Q: The target is a dTTP/UTP pyrophosphatase from Bacteroidota: MIPKNLENYRIVLASKSPRRQQLLADLGIDFETEIHEVDEVFPEGLPMEEIPQYLARLKAEPFVETLKEKDLVITSDTIVYVDGEVLGKPADYEEAVAMLQKLSGRRHEVVTGVCLTSTTKQVSFASVTDVFFKELSQEEIDYYITHYKPYDKAGAYGIQEWIGYIGIERIEGSYFNVMGLPVQHLYEELSKW

The starting design is an 81-residue minibinder: MSKLAQAIELIWEFFDEHGEEIGFDLLEELLYRVEEIIGDDFDAKEALAFAKKYYKSGIYDREYVLELVRYQHWRQVQRNR

Modelled complex:
Amino acid sequence: MIPKNLENYRIVLASKSPRRQQLLADLGIDFETEIHEVDEVFPEGLPMEEIPQYLARLKAEPFVETLKEKDLVITSDTIVYVDGEVLGKPADYEEAVAMLQKLSGRRHEVVTGVCLTSTTKQVSFASVTDVFFKELSQEEIDYYITHYKPYDKAGAYGIQEWIGYIGIERIEGSYFNVMGLPVQHLYEELSKW
Amino acid sequence: MSKLAQAIELIWEFFDEHGEEIGFDLLEELLYRVEEIIGDDFDAKEALAFAKKYYKSGIYDREYVLELVRYQHWRQVQRNR
Repeated sequence: MIPKNLENYRIVLASKSPRRQQLLADLGIDFETEIHEVDEVFPEGLPMEEIPQYLARLKAEPFVETLKEKDLVITSDTIVYVDGEVLGKPADYEEAVAMLQKLSGRRHEVVTGVCLTSTTKQVSFASVTDVFFKELSQEEIDYYITHYKPYDKAGAYGIQEWIGYIGIERIEGSYFNVMGLPVQHLYEELSKW
Repeated sequence: MSKLAQAIELIWEFFDEHGEEIGFDLLEELLYRVEEIIGDDFDAKEALAFAKKYYKSGIYDREYVLELVRYQHWRQVQRNR
């Protein structure tokens, strides 16, 4: 159900990610998709929660000149953060192994930044979920990568897959944030737009 | 090996055979083959309708198809519980 204050808005999700598209659609919000590529570079030294917000704002910049009254653009960015390091998508098998070894037996953060942009207003926020992996055996790591090929996933894993079933002991925060869009927090921000 | 893992392998092989990007007709063929593997926990018709509605370029790469299948499978599993 779209919030009543936005009933006459054109909602744009600036993501080609089917996960984000479906998560937004499951809120009962009609939207269009439109993507403008940006160089995803951020300044050194940003606090963890600021990194994905900065990137979400950067992704919104191409829309500013073309937005019309009653347009609302949603941009977002999700990072996997462990020991002061951002993990991206693994380029190959060896990098995927290294990423899962870094996450094994420890807590990491999944941080999604969201930016909401209209002609008169821009708001950004971050949502943090702590994720706790058990100690993963090398056999478990090799099995997951060989069969699930997580080269399309930051941190080399998807929480909804086999590795989440056997390896994630708990989370503190939103499950959907880990999947790519903090839809509860987003709904609250949309409701007060 | 799980049914989802078998479908993922099919998707990788399909793109190895057909190139880096496929059109909607090949996407349709691929997703119905995924449905044959996964069964009731994947709805190819619904996934195709989703892709057509939200990804109007009509050009689909491996990353897009993998994300589509992973999420639509998970969603269907939740519905079937």

Where do the two meet?

A: The binder lays helices 1, 3 and 4 across a largely polar site. One side includes target S17, P18, R19, Q22 and D26. The other includes target H147, Y148, the loop from K149 to K153, and E161. All structures and binding effects here are computed predictions, not laboratory measurements.

Q: Each variant is compared with the parent sequence, the best design so far. What does I8→Y + Y54→F + L66→H + E67→I do?

A: The predicted effect is strongly negative, and no reliable complex emerges. In the parent, binder E67 hydrogen-bonds to target S17 and forms a salt bridge with target R19, and isoleucine can do neither. Tyrosine may also crowd the spot where binder I8 meets target Y148 and K149. With four mutations together, the cause stays open.

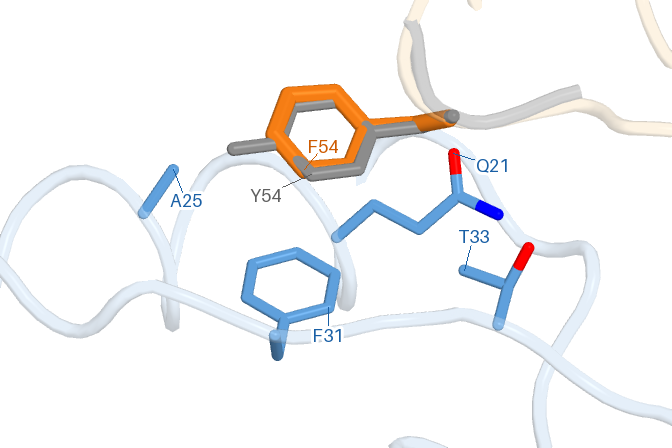
Y54→F is shown near target Q21, A25, F31 and T33, with the variant laid onto the parent's pose, the old side chain gray, the new one orange and target residues blue. Each close-up shows one of several predicted models, with close polar atoms joined by dashes; the description keeps to bonds found in a majority of the models.

Q: What about E67→D, in helix 4?

A: This variant is expected to be a stronger binder, and it becomes the parent sequence. Aspartate keeps the bonds to target S17 and R19, adds a hydrogen bond to the backbone of R19, and no longer sits close to the negative target D152. The shorter side chain probably preserves the attraction while easing a repulsion.

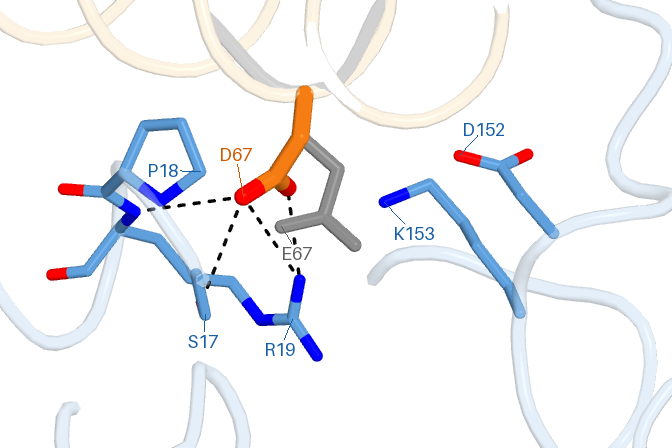
E67→D is shown with target S17, P18, R19, D152 and K153.

Q: And D16→E, in helix 1?

A: The predicted effect is positive, so the mutation is kept. Neither residue makes a lasting contact with the target, so the interface doesn't explain the gain. Glutamate generally suits helices better than aspartate and may steady this one.

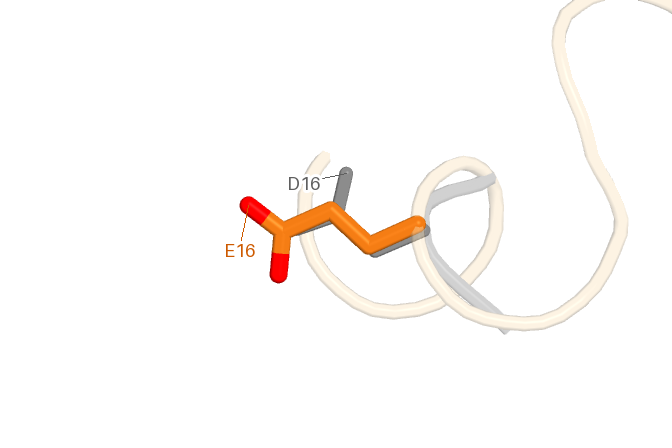
D16→E is shown, with no target residue near enough to draw.

Q: How does F50→S + Q72→F fare?

A: A stronger binder is expected, and both mutations carry forward. In helix 3, binder F50 rests against target P18, Q21 and Q22, whereas serine hydrogen-bonds to Q22. Binder position 72 makes the opposite trade, from a hydrogen bond with target Q22 to packing against it. That glutamine thus keeps a polar and a nonpolar partner, perhaps better arranged, though neither mutation can be credited alone.

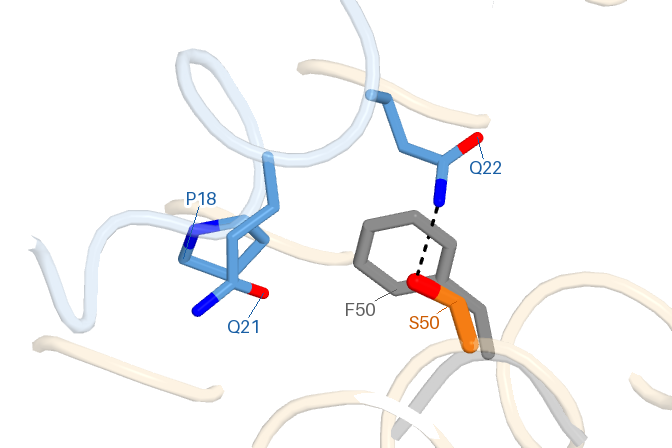
F50→S is shown with target P18, Q21 and Q22.

Q: What happens with R75→K, in helix 4?

A: The predicted effect is strongly negative. Binder R75 forms a salt bridge with target D26, and with lysine the binder cannot be placed with confidence. Since the charge is unchanged, arginine's longer reach and its ability to form paired hydrogen bonds probably matter.

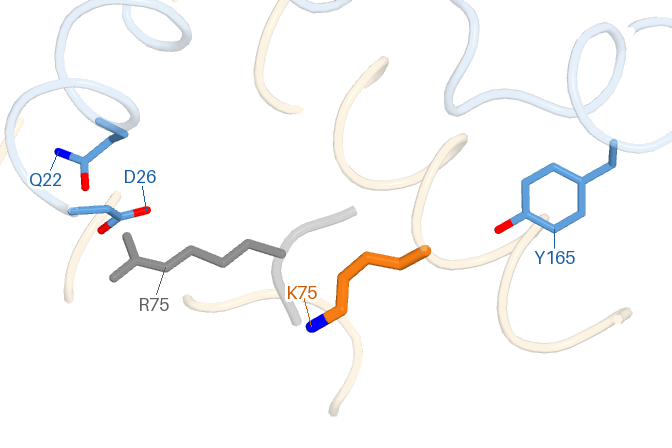
R75→K is laid onto the parent's pose beside target Q22, D26 and Y165.

Q: And A5→T + L66→E + L68→I + R75→G?

A: This is expected to be a much weaker binder, with no dependable placement on the target. Glycine cannot bridge to target D26 and tends to loosen helices, while glutamate puts a negative charge where binder L66 touches target D152. The other two mutations alter residues that lie against target H147, Y148 and P18, so any of the four could contribute.

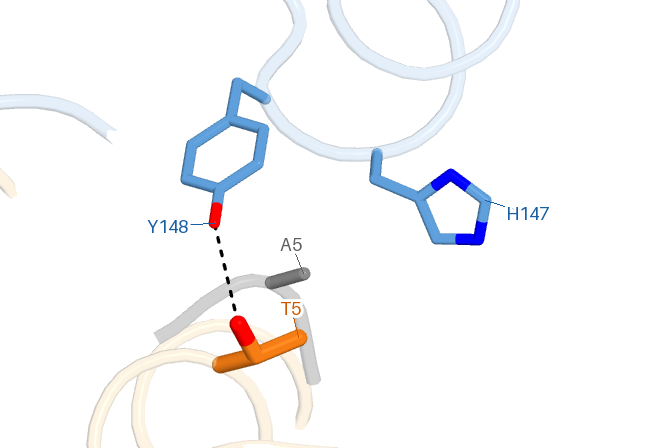
A5→T is shown with target H147 and Y148.

Q: What does A5→G + I8→V do to helix 1?

A: The predicted effect on binding is large and negative. Binder A5 nestles against target H147 and Y148, but glycine only grazes H147. Valine keeps binder I8's contact with target K149 and loses the one with Y148. Three polar links also disappear: binder S2 to target Y148, binder E9 to target K149, and binder S50 to target Q22. Shrinking both side chains seems to loosen the helix's seating.

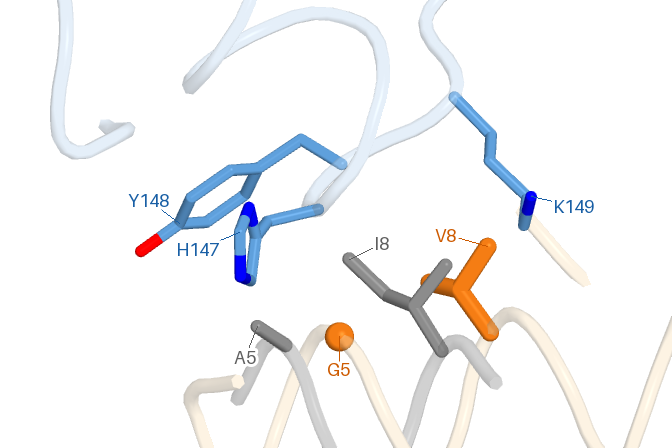
I8→V and A5→G are shown with target H147, Y148 and K149.

Q: How about D67→L + L68→E + R70→E + R75→K, all in helix 4?

A: A far weaker binder is expected, and its position on the target is uncertain. Leucine removes the charge that pairs with target R19, and glutamate at binder position 70 would face the acidic target D152 and E161. The set also includes R75→K, already strongly unfavorable by itself.

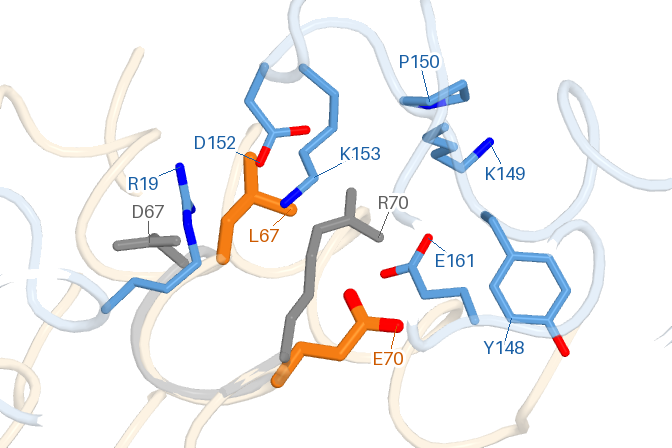
R70→E and D67→L are laid onto the parent's pose with target R19, Y148, K149, P150, D152, K153 and E161.

Q: What comes of Y55→Q, in the loop after helix 3?

A: The predicted effect is neutral, and the parent sequence stays. Tyrosine lies against target K16, while glutamine hardly reaches it, which suggests that this contact contributes little.

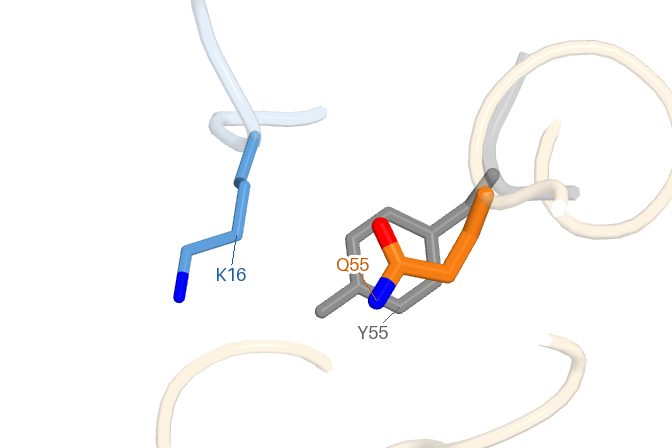
Y55→Q is shown with target K16.

Q: And R70→M by itself?

A: It is expected to make a much weaker binder. Binder R70 hydrogen-bonds to the backbone of target Y148 and K149 and forms salt bridges with target D152 and E161. Methionine retains only packing against E161. This pocket of carbonyls and carboxylates apparently needs a positively charged hydrogen-bond donor, which a long nonpolar chain cannot replace.

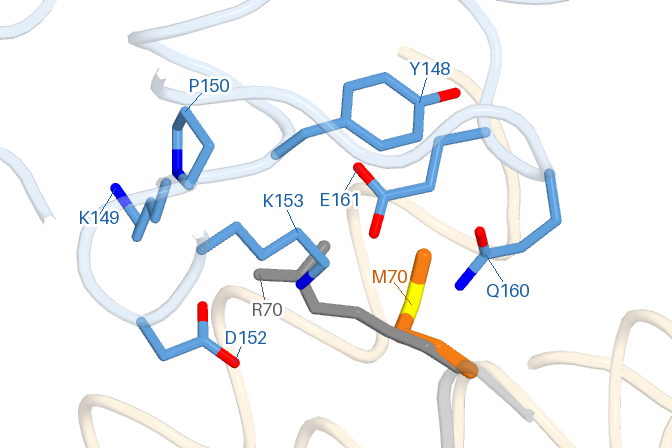
R70→M is shown with target Y148, K149, P150, D152, K153, Q160 and E161.

Q: What about L4→M + S50→N + R70→Q + Y71→R?

A: The predicted effect is strongly negative, with no trustworthy bound arrangement. Glutamine lacks the charge behind binder R70's salt bridges. Binder Y71 lies against target R19, Q22 and M179 and hydrogen-bonds to target D26, so an arginine there might be repelled by R19. These effects cannot be separated from those at binder positions 4 and 50, which contact target Y148 and Q22 respectively.

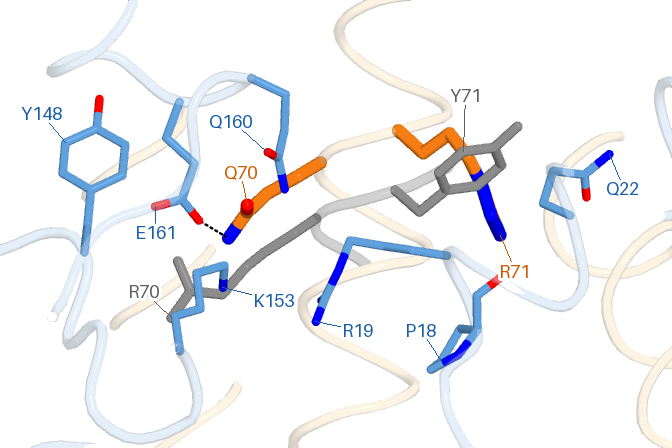
R70→Q and Y71→R are shown with target P18, R19, Q22, Y148, K153, Q160 and E161.

Q: How does Y54→F + F72→M turn out?

A: The variant is expected to be a far weaker binder. At binder position 54, phenylalanine keeps the contacts with target Q21 and F31 and the backbone hydrogen bond to target T33, but trades packing on T33 for A25. Methionine at 72 loses hold of target Q22, and binder R75 loses its salt bridge to target D26. The changes along helix 4 may matter more, but neither mutation is tested alone.

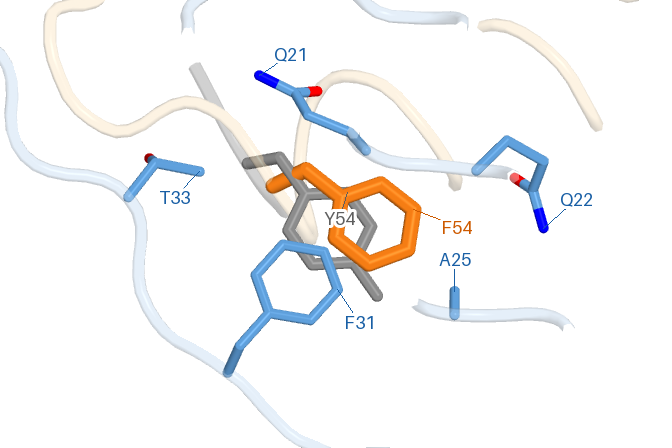
Y54→F is shown with target Q21, Q22, A25, F31 and T33.

Q: What does D67→L do on its own?

A: Its predicted effect is strongly negative. Leucine still touches target P18 but gives up the hydrogen bonds and salt bridge with target S17 and R19. Binder S50 and F72 also lose contact with target Q22. Leucine branches much as aspartate does, so the missing carboxylate is the likely cause.

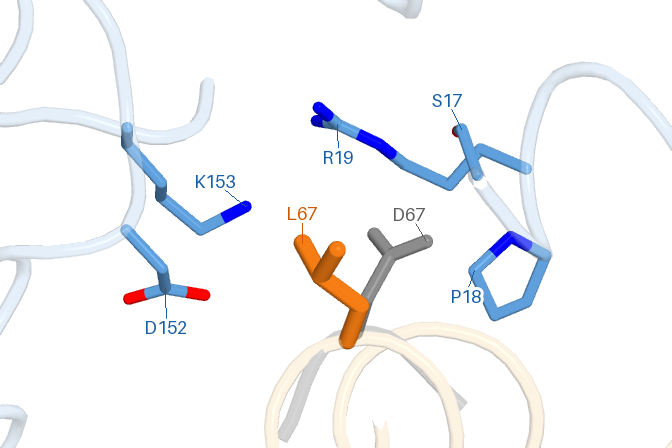
D67→L is shown with target S17, P18, R19, D152 and K153.

Q: And Y64→I, early in helix 4?

A: A weaker binder is expected. Both side chains sit against target P18, so the contacts alone don't explain the loss. Flat aromatic rings often stack well on proline, and isoleucine may fit less snugly.

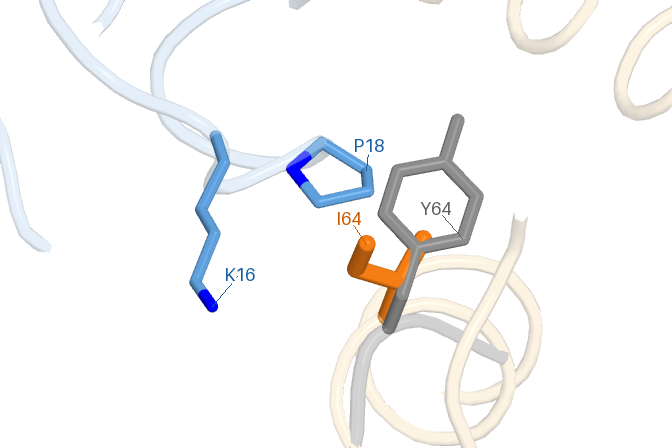
Y64→I is shown with target K16 and P18.

Q: What is the result of L27→F + D40→E + K45→E + Y55→N?

A: The predicted effect is positive, and all four enter the parent sequence. Binder positions 27 in helix 2, 40 in a loop and 45 in helix 3 have no stable target contact before or after, and asparagine at 55 drops the contact with target K16. The gain has no clear source at the interface and might come from the binder's own fold or overall charge.

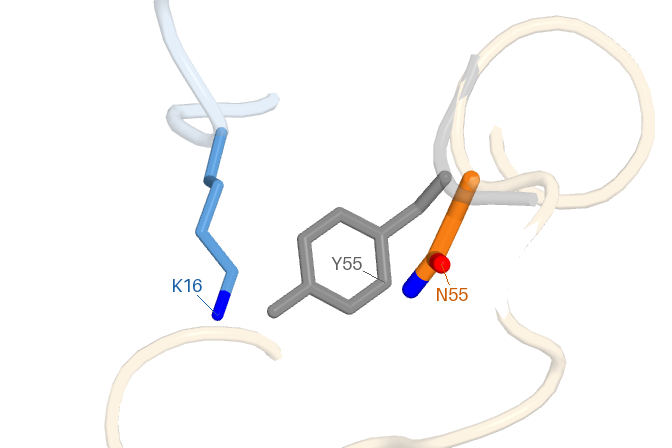
Y55→N is shown with target K16.

Q: And E28→K + Y32→L + E40→D + N55→H?

A: Predicted binding is essentially unchanged, so these are not kept. The positions lie in the binder's helix 2 and loops, and none engages the target steadily in either form.

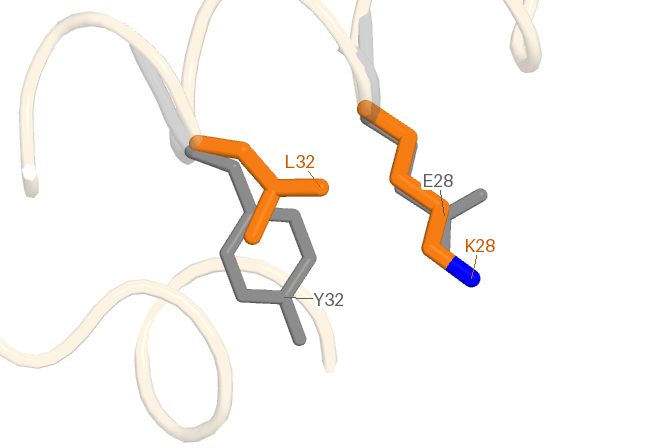
E28→K and Y32→L are shown, with no target residue near enough to draw.

Q: Which design is best overall?

A: It is the one carrying D16→E + L27→F + D40→E + K45→E + F50→S + Y55→N + E67→D + Q72→F. Its interface is confidently modelled, and it is expected to be a much stronger binder than the start.

Its sequence is: MSKLAQAIELIWEFFEEHGEEIGFDLFEELLYRVEEIIGEDFDAEEALASAKKYNKSGIYDREYVLDLVRYFHWRQVQRNR

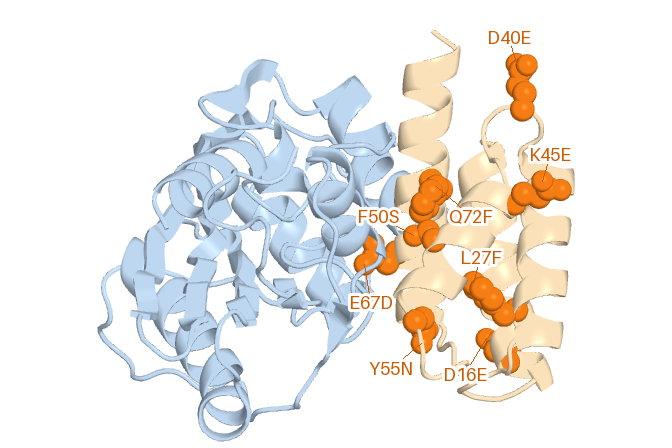
The whole final complex is shown with the target pale blue, the binder pale orange and the side chains that differ from the start as orange spheres.

Q: What does this target want from a binder?

A: The predictions favor precisely matched charges along binder helix 4: aspartate at 67 for target S17 and R19, arginine at 70 for target D152, E161 and the nearby backbone, and arginine at 75 for target D26.

Around these, they favor tyrosine over isoleucine at binder position 64 against target P18, and the pairing of binder S50 and F72 around target Q22. In helix 1, binder A5 and I8 supply nonpolar packing against target H147 to K149. Binder Y54, Y71 and W74 add broad aromatic contacts, though their individual worth is untested. Binder position 55 appears tolerant, and changes away from the interface can help.

The predictions argue against nonpolar replacements at 67 or 70, lysine at 75, shrinking 5 and 8 together, and combining Y54→F with F72→M.